# A nanobody against a bacterial DNA methyltransferase

A glutamine near the end of a helix lies at the centre of this site, touched by both CDR2 and CDR3 of the starting nanobody. The target is methylated-DNA–[protein]-cysteine S-methyltransferase from Pseudomonadota. All structures and binding effects here are computed predictions, not experimental findings.

Target: MTARRSAHRIEENPAIQAIWDVVAQIPAGTVSTYGDVARAAGLPGRARQAGYALKHTPDGLHLPWHRVVGAGGKIVFPPGSSAFREQARRLRAEGVKVENGRVPRSALRLERLRGD

Starting nanobody: EVQLLESGGGLVQAGDSLRLSCAASGRTSSIKATGWFRQAPGKEREFVAAIFFLFGNTYYADSVKGRFTISRDNAKNTVYLQMNSLKPEDTAIYYCAAGRSLNIRKPREESKYKYWGQGTQVTVSS

Predicted structure:
């Protein structure tokens, strides 16, 4: 469970690499859900694995983890936590509204592409 | 199997525009990215542009930035390369290539592209 050991082994995992590649592509000012990220990475139904991959992102990779949210645009961190505040801050800096712990449906890029 | 067919090449004068098309057929659902490469006489093949289909991210060689635009028509399984302000230095055989990889950190590497077209000649006279 040490962060150092997990980072090294995670960098070699093809599934984790695919999740990181999807997240790296999310445009500023938009978001995607953990489930949609996992599906796009070829891992349908593996939203927990997408969350795990982001939790263990190496510091030097600088992925836009703040652009990944829960279903319906929900910020999954507890309200008032430092992680919640940091995600909200980064999203707002990109022009994404954050109200009541959620981002608007218009910011959900992959959900819109699935075809409504 | 996936097959790629380039079209739209030809002879033009410097300053002209030209649009190349890359039509994909076969098992196209596995394609995640399409790139354009070019090879001038006596030179190694070089990267020109790529588009990744998931979000539409695009990448360009420095020599074509601002002049070339890559785009995709999902409904037709076709990727385009709009080439504006053409120069004699753009003279080459242009190849489209398609890959199944999401790895956008290395969009220029030919090994990421498994399927290749036969190429189309673009000649830009001065």
């Amino acid at each position: 469970m040490t962060a150092r050991r997990s980072a090294h082994r995670i960098e070699e995992n093809p599934a984790i690499q695919a999740i990181w590649d999807v997240v790296a592509q999310i445009p500023a000012g938009t978001v995607s859900t953990y489930g949609d990220v996992a599906r796009a990475a070829g891992l349908p139904g593996r939203a927990r694995q997408a969350g795990y991959a982001l939790k263990h992102t190496p510091d030097g990779l600088h992925l836009p983890w703040h652009r990944v949210v829960g279903a319906g645009g929900k910020i999954v961190f507890p309200p008032g936590s430092s992680a919640f505040r940091e995600q909200a801050r980064r999203l707002r800096a990109e022009g994404v509204k954050v109200e009541n712990g959620r981002v608007p449906r218009s910011a959900l890029r992959l959900e819109r592409l699935r075809g409504d | 199997e996936v097959q790629l067919l380039e079209s739209g090449g030809g002879l033009v004068q410097a300053g002209d525009s030209l649009r190349l098309s890359c039509a994909a057929s076969g098992r196209t659902s596995s394609i995640k990215a399409t790139g354009w490469f070019r090879q001038a006489p006596g030179k190694e093949r070089e990267f020109v542009a790529a588009i990744f289909f998931l979000f539409g991210n695009t990448y360009y060689a420095d020599s074509v930035k601002g002049r070339f635009t890559i785009s995709r028509d999902n409904a037709k399984n076709t990727v385009y390369l709009q080439m504006n302000s053409l120069k004699p230095e753009d003279t080459a055989i242009y190849y489209c290539a398609a890959g199944r990889s999401l790895n956008i950190r290395k969009p220029r590497e030919e090994s990421k592209y498994k399927y290749w077209g036969q190429g189309t000649q673009v000649t830009v006279s001065s």

Numbering is sequential along each chain, with no antibody scheme. Every substitution is in the nanobody, and each step is compared with the reference, the best design so far.

## Two loops around the target's Q25

Step 1 combines F55Q and L102H. In CDR2, F55 packs against the target's Q25, I26, P27, R109 and L110, while in CDR3 the backbone of L102 hydrogen-bonds to Q25. The variant ranks lower and has no reliable pose. Losing the ring from a largely nonpolar patch is a plausible cause.

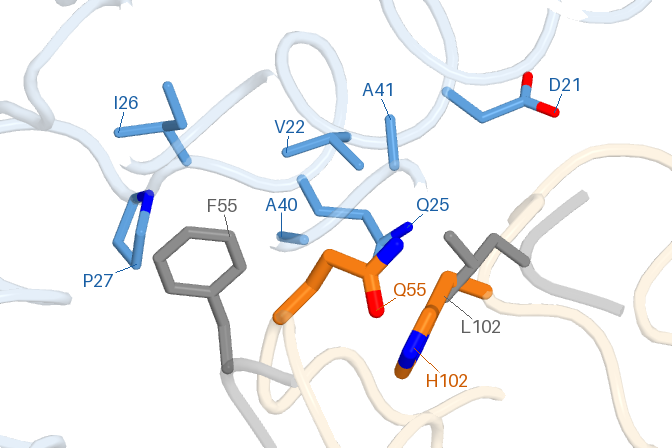
F55Q and L102H laid onto the earlier pose near target D21, Q25 and P27, with old side chains gray, new ones orange and target residues blue. Throughout, dashed lines are the polar contacts of just the one model drawn; some don't hold up in repeat predictions, and the text doesn't count them.

Step 2 makes L102N, I104T and P107L in CDR3. L102 has its bond to Q25, I104 rests on the target's A24 and Q25, and P107 has no lasting contact. This design ranks higher and becomes the reference. N102 keeps the bond and adds one to the target's A40 backbone, T104 stays on Q25, and L107 remains uninvolved. The nanobody's N57 also gains a bond to the Q25 backbone. The added polar contacts may explain the gain, though no single substitution can be credited.

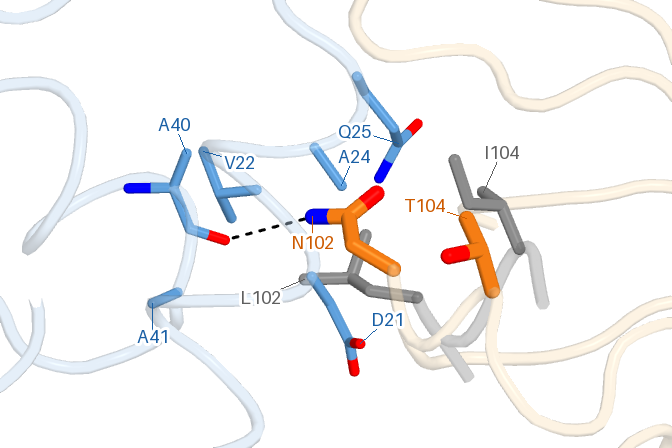
L102N and I104T beside target A24, Q25 and A40.

## CDR2 and the patch around the target's V22

Step 3 is L54V alone, shortening a side chain that lies against the target's V22, A40 and L110. It ranks far higher and is carried forward. V54 touches Q25 and forms a backbone-to-backbone hydrogen bond with the target's E111. The nanobody's F55 now reaches V22, and N102 reaches the target's D21. The smaller residue probably lets both loops settle closer.

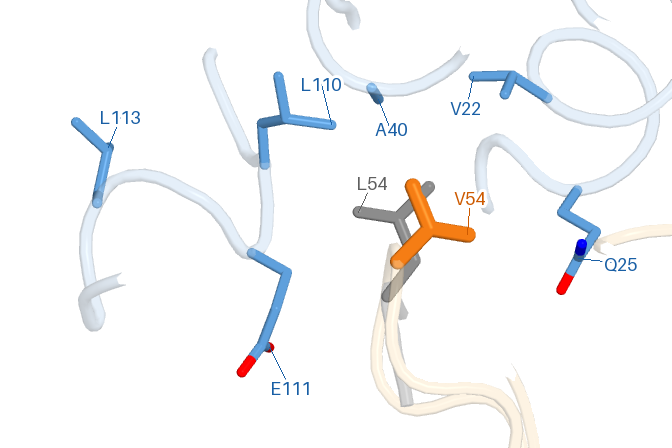
L54V among target V22, Q25, A40 and E111.

Step 4 pairs F55W with G56Y. F55 covers the patch from V22 to L110, and G56 only grazes E111. The pair ranks far lower. W55 retains the packing and adds contact with the target's S32 and hydrogen bonds to V22 and R109, while Y56 meets L113. These contacts do not explain the loss, though replacing glycine may strain the loop.

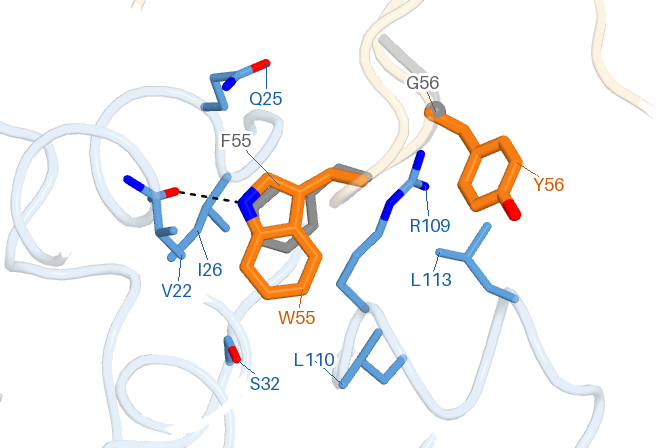
F55W and G56Y near target V22, S32, R109 and L113.

Step 5 brings F53G, N57Q and R105K. F53 brushes E111, N57 bonds to the Q25 backbone, and R105 forms a salt bridge with D21. The result ranks far lower, with no dependable pose. Glycine may loosen CDR2, and even conservative swaps alter the reach of polar groups.

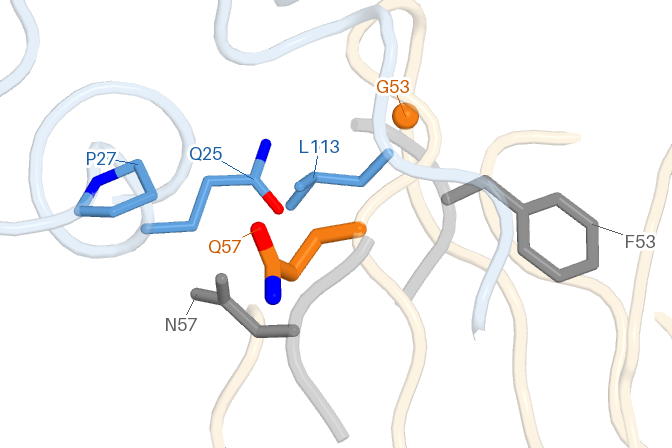
N57Q and F53G near target Q25, P27 and L113.

Step 6 tries V54L and R100E. V54 contacts Q25 and E111, whereas R100 has no steady partner. Again the variant ranks far lower. L54 returns to V22, A40 and L110 and touches L113, while E100 finds no partner. The F55–V22 and N102–D21 contacts vanish, suggesting that leucine undoes the closer fit of step 3.

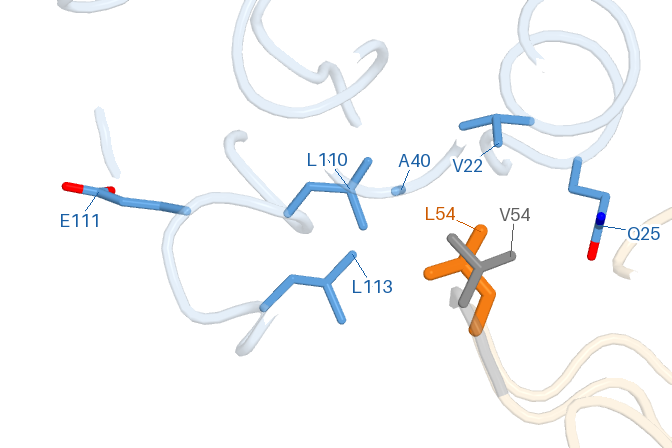
V54L among target V22, A40, L110 and L113.

## The rim of Q25 and the neighbouring loop

Step 7 combines F52I, F55Y and T104D. All three original residues touch Q25, with F55 also covering its wider patch. The combination ranks far lower. I52 still meets Q25, and Y55 hydrogen-bonds to S32 and, through its backbone, to R109, but loses L110. D104 hardly reaches Q25, and its charge may be unwelcome near the acidic D21.

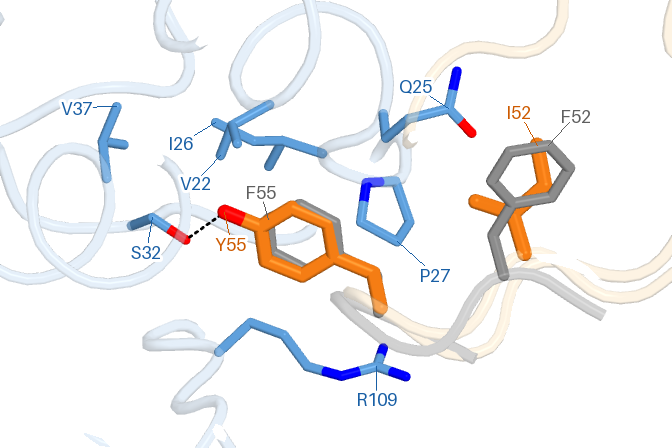
F55Y and F52I near target Q25, P27, S32 and R109.

Step 8 makes N57Y and T104H, replacing a bond to the Q25 backbone and a packing contact with that residue. It ranks far lower, and no pose is convincing. Two rings may crowd a rim that small polar residues fit.

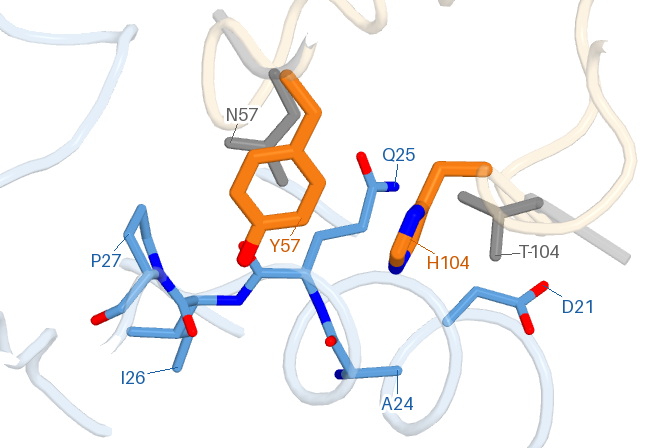
N57Y and T104H laid onto the earlier pose beside target A24, Q25 and P27.

Step 9 joins F55Y, at the ring spanning V22 to L110, with R100E, at a position without steady contact. The design ranks higher and becomes the reference. Y55 keeps all the packing, bonds to S32 and adds a backbone bond to R109, while E100 stays off the target. Tyrosine's hydroxyl seems to suit the patch's polar edge, although a charge effect from E100 cannot be excluded. Both substitutions appeared earlier in lower-ranking variants, so their companions matter.

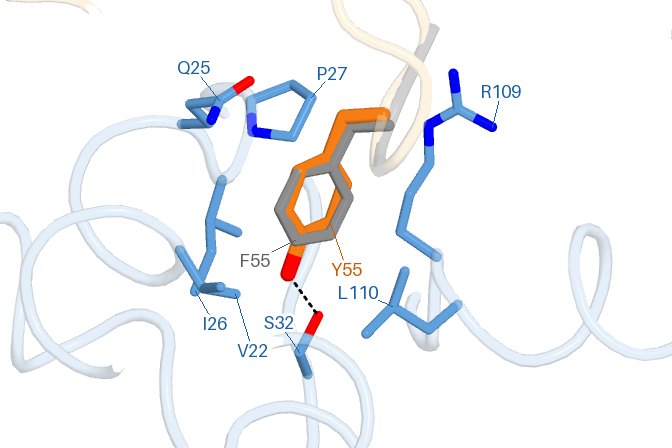
F55Y among target V22, P27, S32, R109 and L110.

## The surface from P27 to L113

Step 10 introduces F53W and Y55R. F53 now has no stable contact, while Y55 supplies broad packing and bonds to S32 and R109. This ranks far lower, without a trustworthy pose. Arginine lacks the ring and may be repelled by the target's R109.

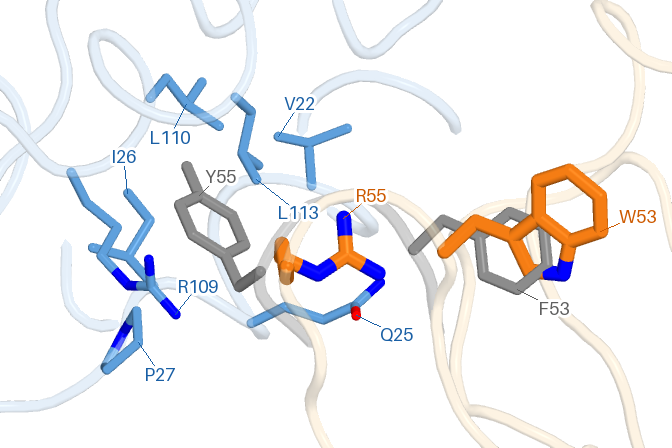
Y55R and F53W laid onto the earlier pose near target P27, R109 and L113.

Step 11 enlarges three residues with V54I, Y55W and N102Q. In this reference V54 only skims V22, A40, L110 and L113, Y55 fills its patch, and N102 touches D21 and V22 and bonds to Q25. The variant ranks far lower and finds no settled pose, perhaps through crowding.

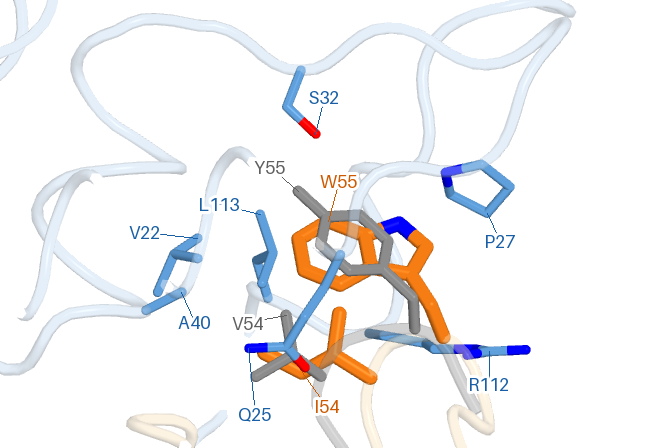
Y55W and V54I near target V22, S32, A40 and L113.

Step 12 applies Y55F and N57H to the residues that bond to S32 and the Q25 backbone, respectively. Together they rank far lower. H57 preserves its bond and packs against Q25, but F55 loses S32, V22 and L110. The missing hydroxyl may contribute, as may histidine's bulk.

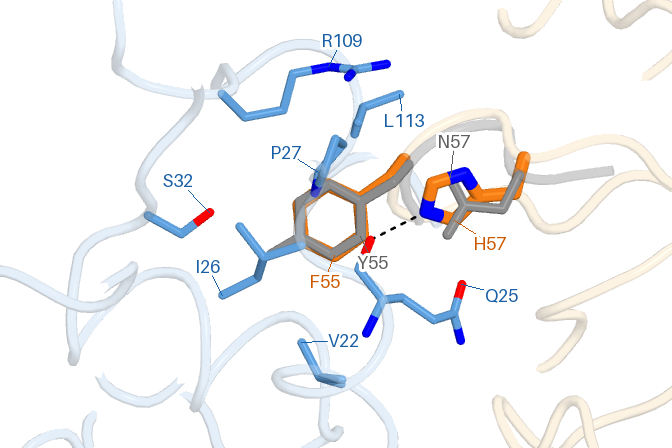
Y55F and N57H near target V22, Q25 and S32.

## The target's A40 and the D21 helix

Step 13 tests V54Y and R105S. V54 makes only glancing contacts, and R105 now hydrogen-bonds to the target's Q17. The design ranks lower, and its pose shifts. Y54 bonds to the target's D36 backbone and touches A40 and E111, S105 scarcely reaches D21, and T104 gains bonds to D21. Meanwhile F52 leaves Q25, and Y55 loses L110 and its R109 bond. The new contacts apparently fail to repay those losses.

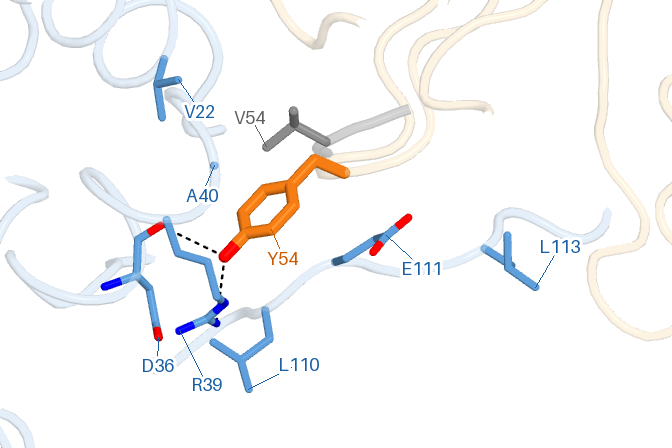
V54Y near target D36, A40 and E111.

Step 14 couples V54I with N102F, changing the lightly touching valine and the asparagine on D21, V22 and Q25. It ranks far lower. I54 rests on A40, and F102 keeps D21 and the Q25 bond but loses V22. The nanobody's N103 comes off D21, so the extra bulk may displace CDR3.

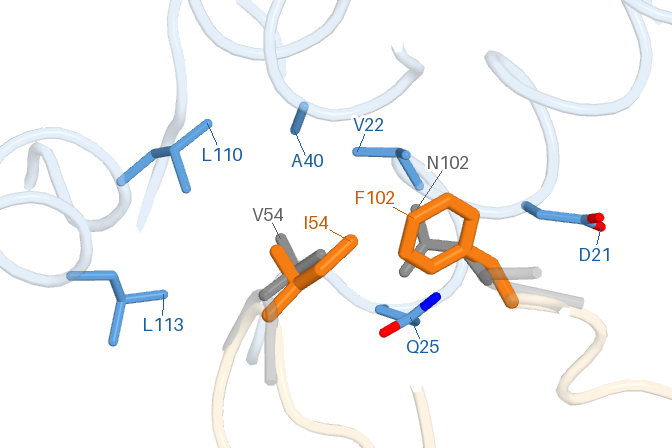
N102F and V54I near target D21, V22, Q25 and A40.

Step 15 makes Y55F, N57P and N102D, altering three residues that contact Q25, with Y55 also bonded to S32. The variant ranks far lower and lacks a credible pose. The hydroxyl is gone, proline constrains CDR2, and aspartate may repel D21.

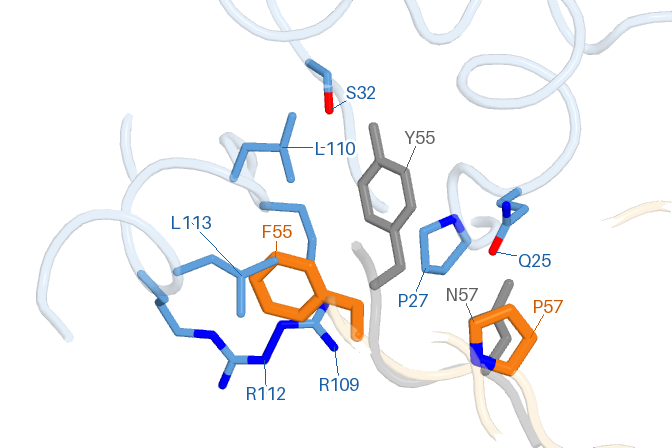
Y55F and N57P laid onto the earlier pose near target Q25, P27 and S32.

Step 16 pairs V54L with N103S. V54 skims its patch, and N103 lies against D21. This ranks far lower. L54 packs against V22, A40, L110 and L113, and S103 bonds to D21, but the F52–Q25 and N102–D21 contacts and the Y55–R109 bond disappear. Leucine again seems to gain contact at its neighbours' expense.

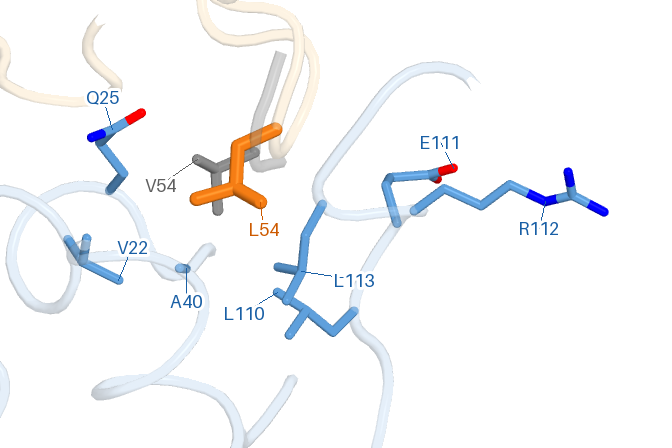
V54L beside target V22, A40, L110 and L113.

## The whole interface

The best design comes from step 9 and carries L54V, F55Y, R100E, L102N, I104T and P107L. It ranks far higher than the start, with a confidently predicted interface.

Final nanobody: EVQLLESGGGLVQAGDSLRLSCAASGRTSSIKATGWFRQAPGKEREFVAAIFFVYGNTYYADSVKGRFTISRDNAKNTVYLQMNSLKPEDTAIYYCAAGESNNTRKLREESKYKYWGQGTQVTVSS

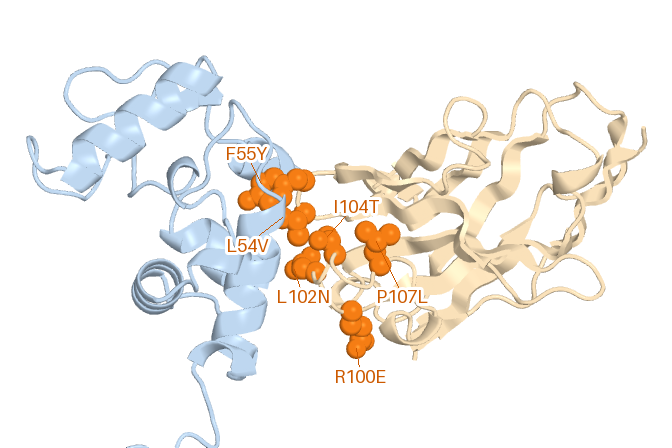
The final complex, with the target pale blue, the nanobody pale orange and side chains that differ from the start as orange spheres.

The predictions favor a nanobody that surrounds the target's Q25 with F52, Y55, N57, N102 and T104. Position 55 suits tyrosine, whose ring covers V22, I26, P27 and L110 while its hydroxyl reaches S32. Position 54 does best with a compact valine, the only substitution tested alone. Small, neutral polar residues suit 57, 102 and 104, while N103 and R105 meet the target's D21 and Q17.

The predictions disfavor larger residues at 54, loss of the ring at 55, and bulky or acidic residues at 102 and 104, although most of this evidence comes from combined substitutions. An added contact is worth little here if it unseats those around it.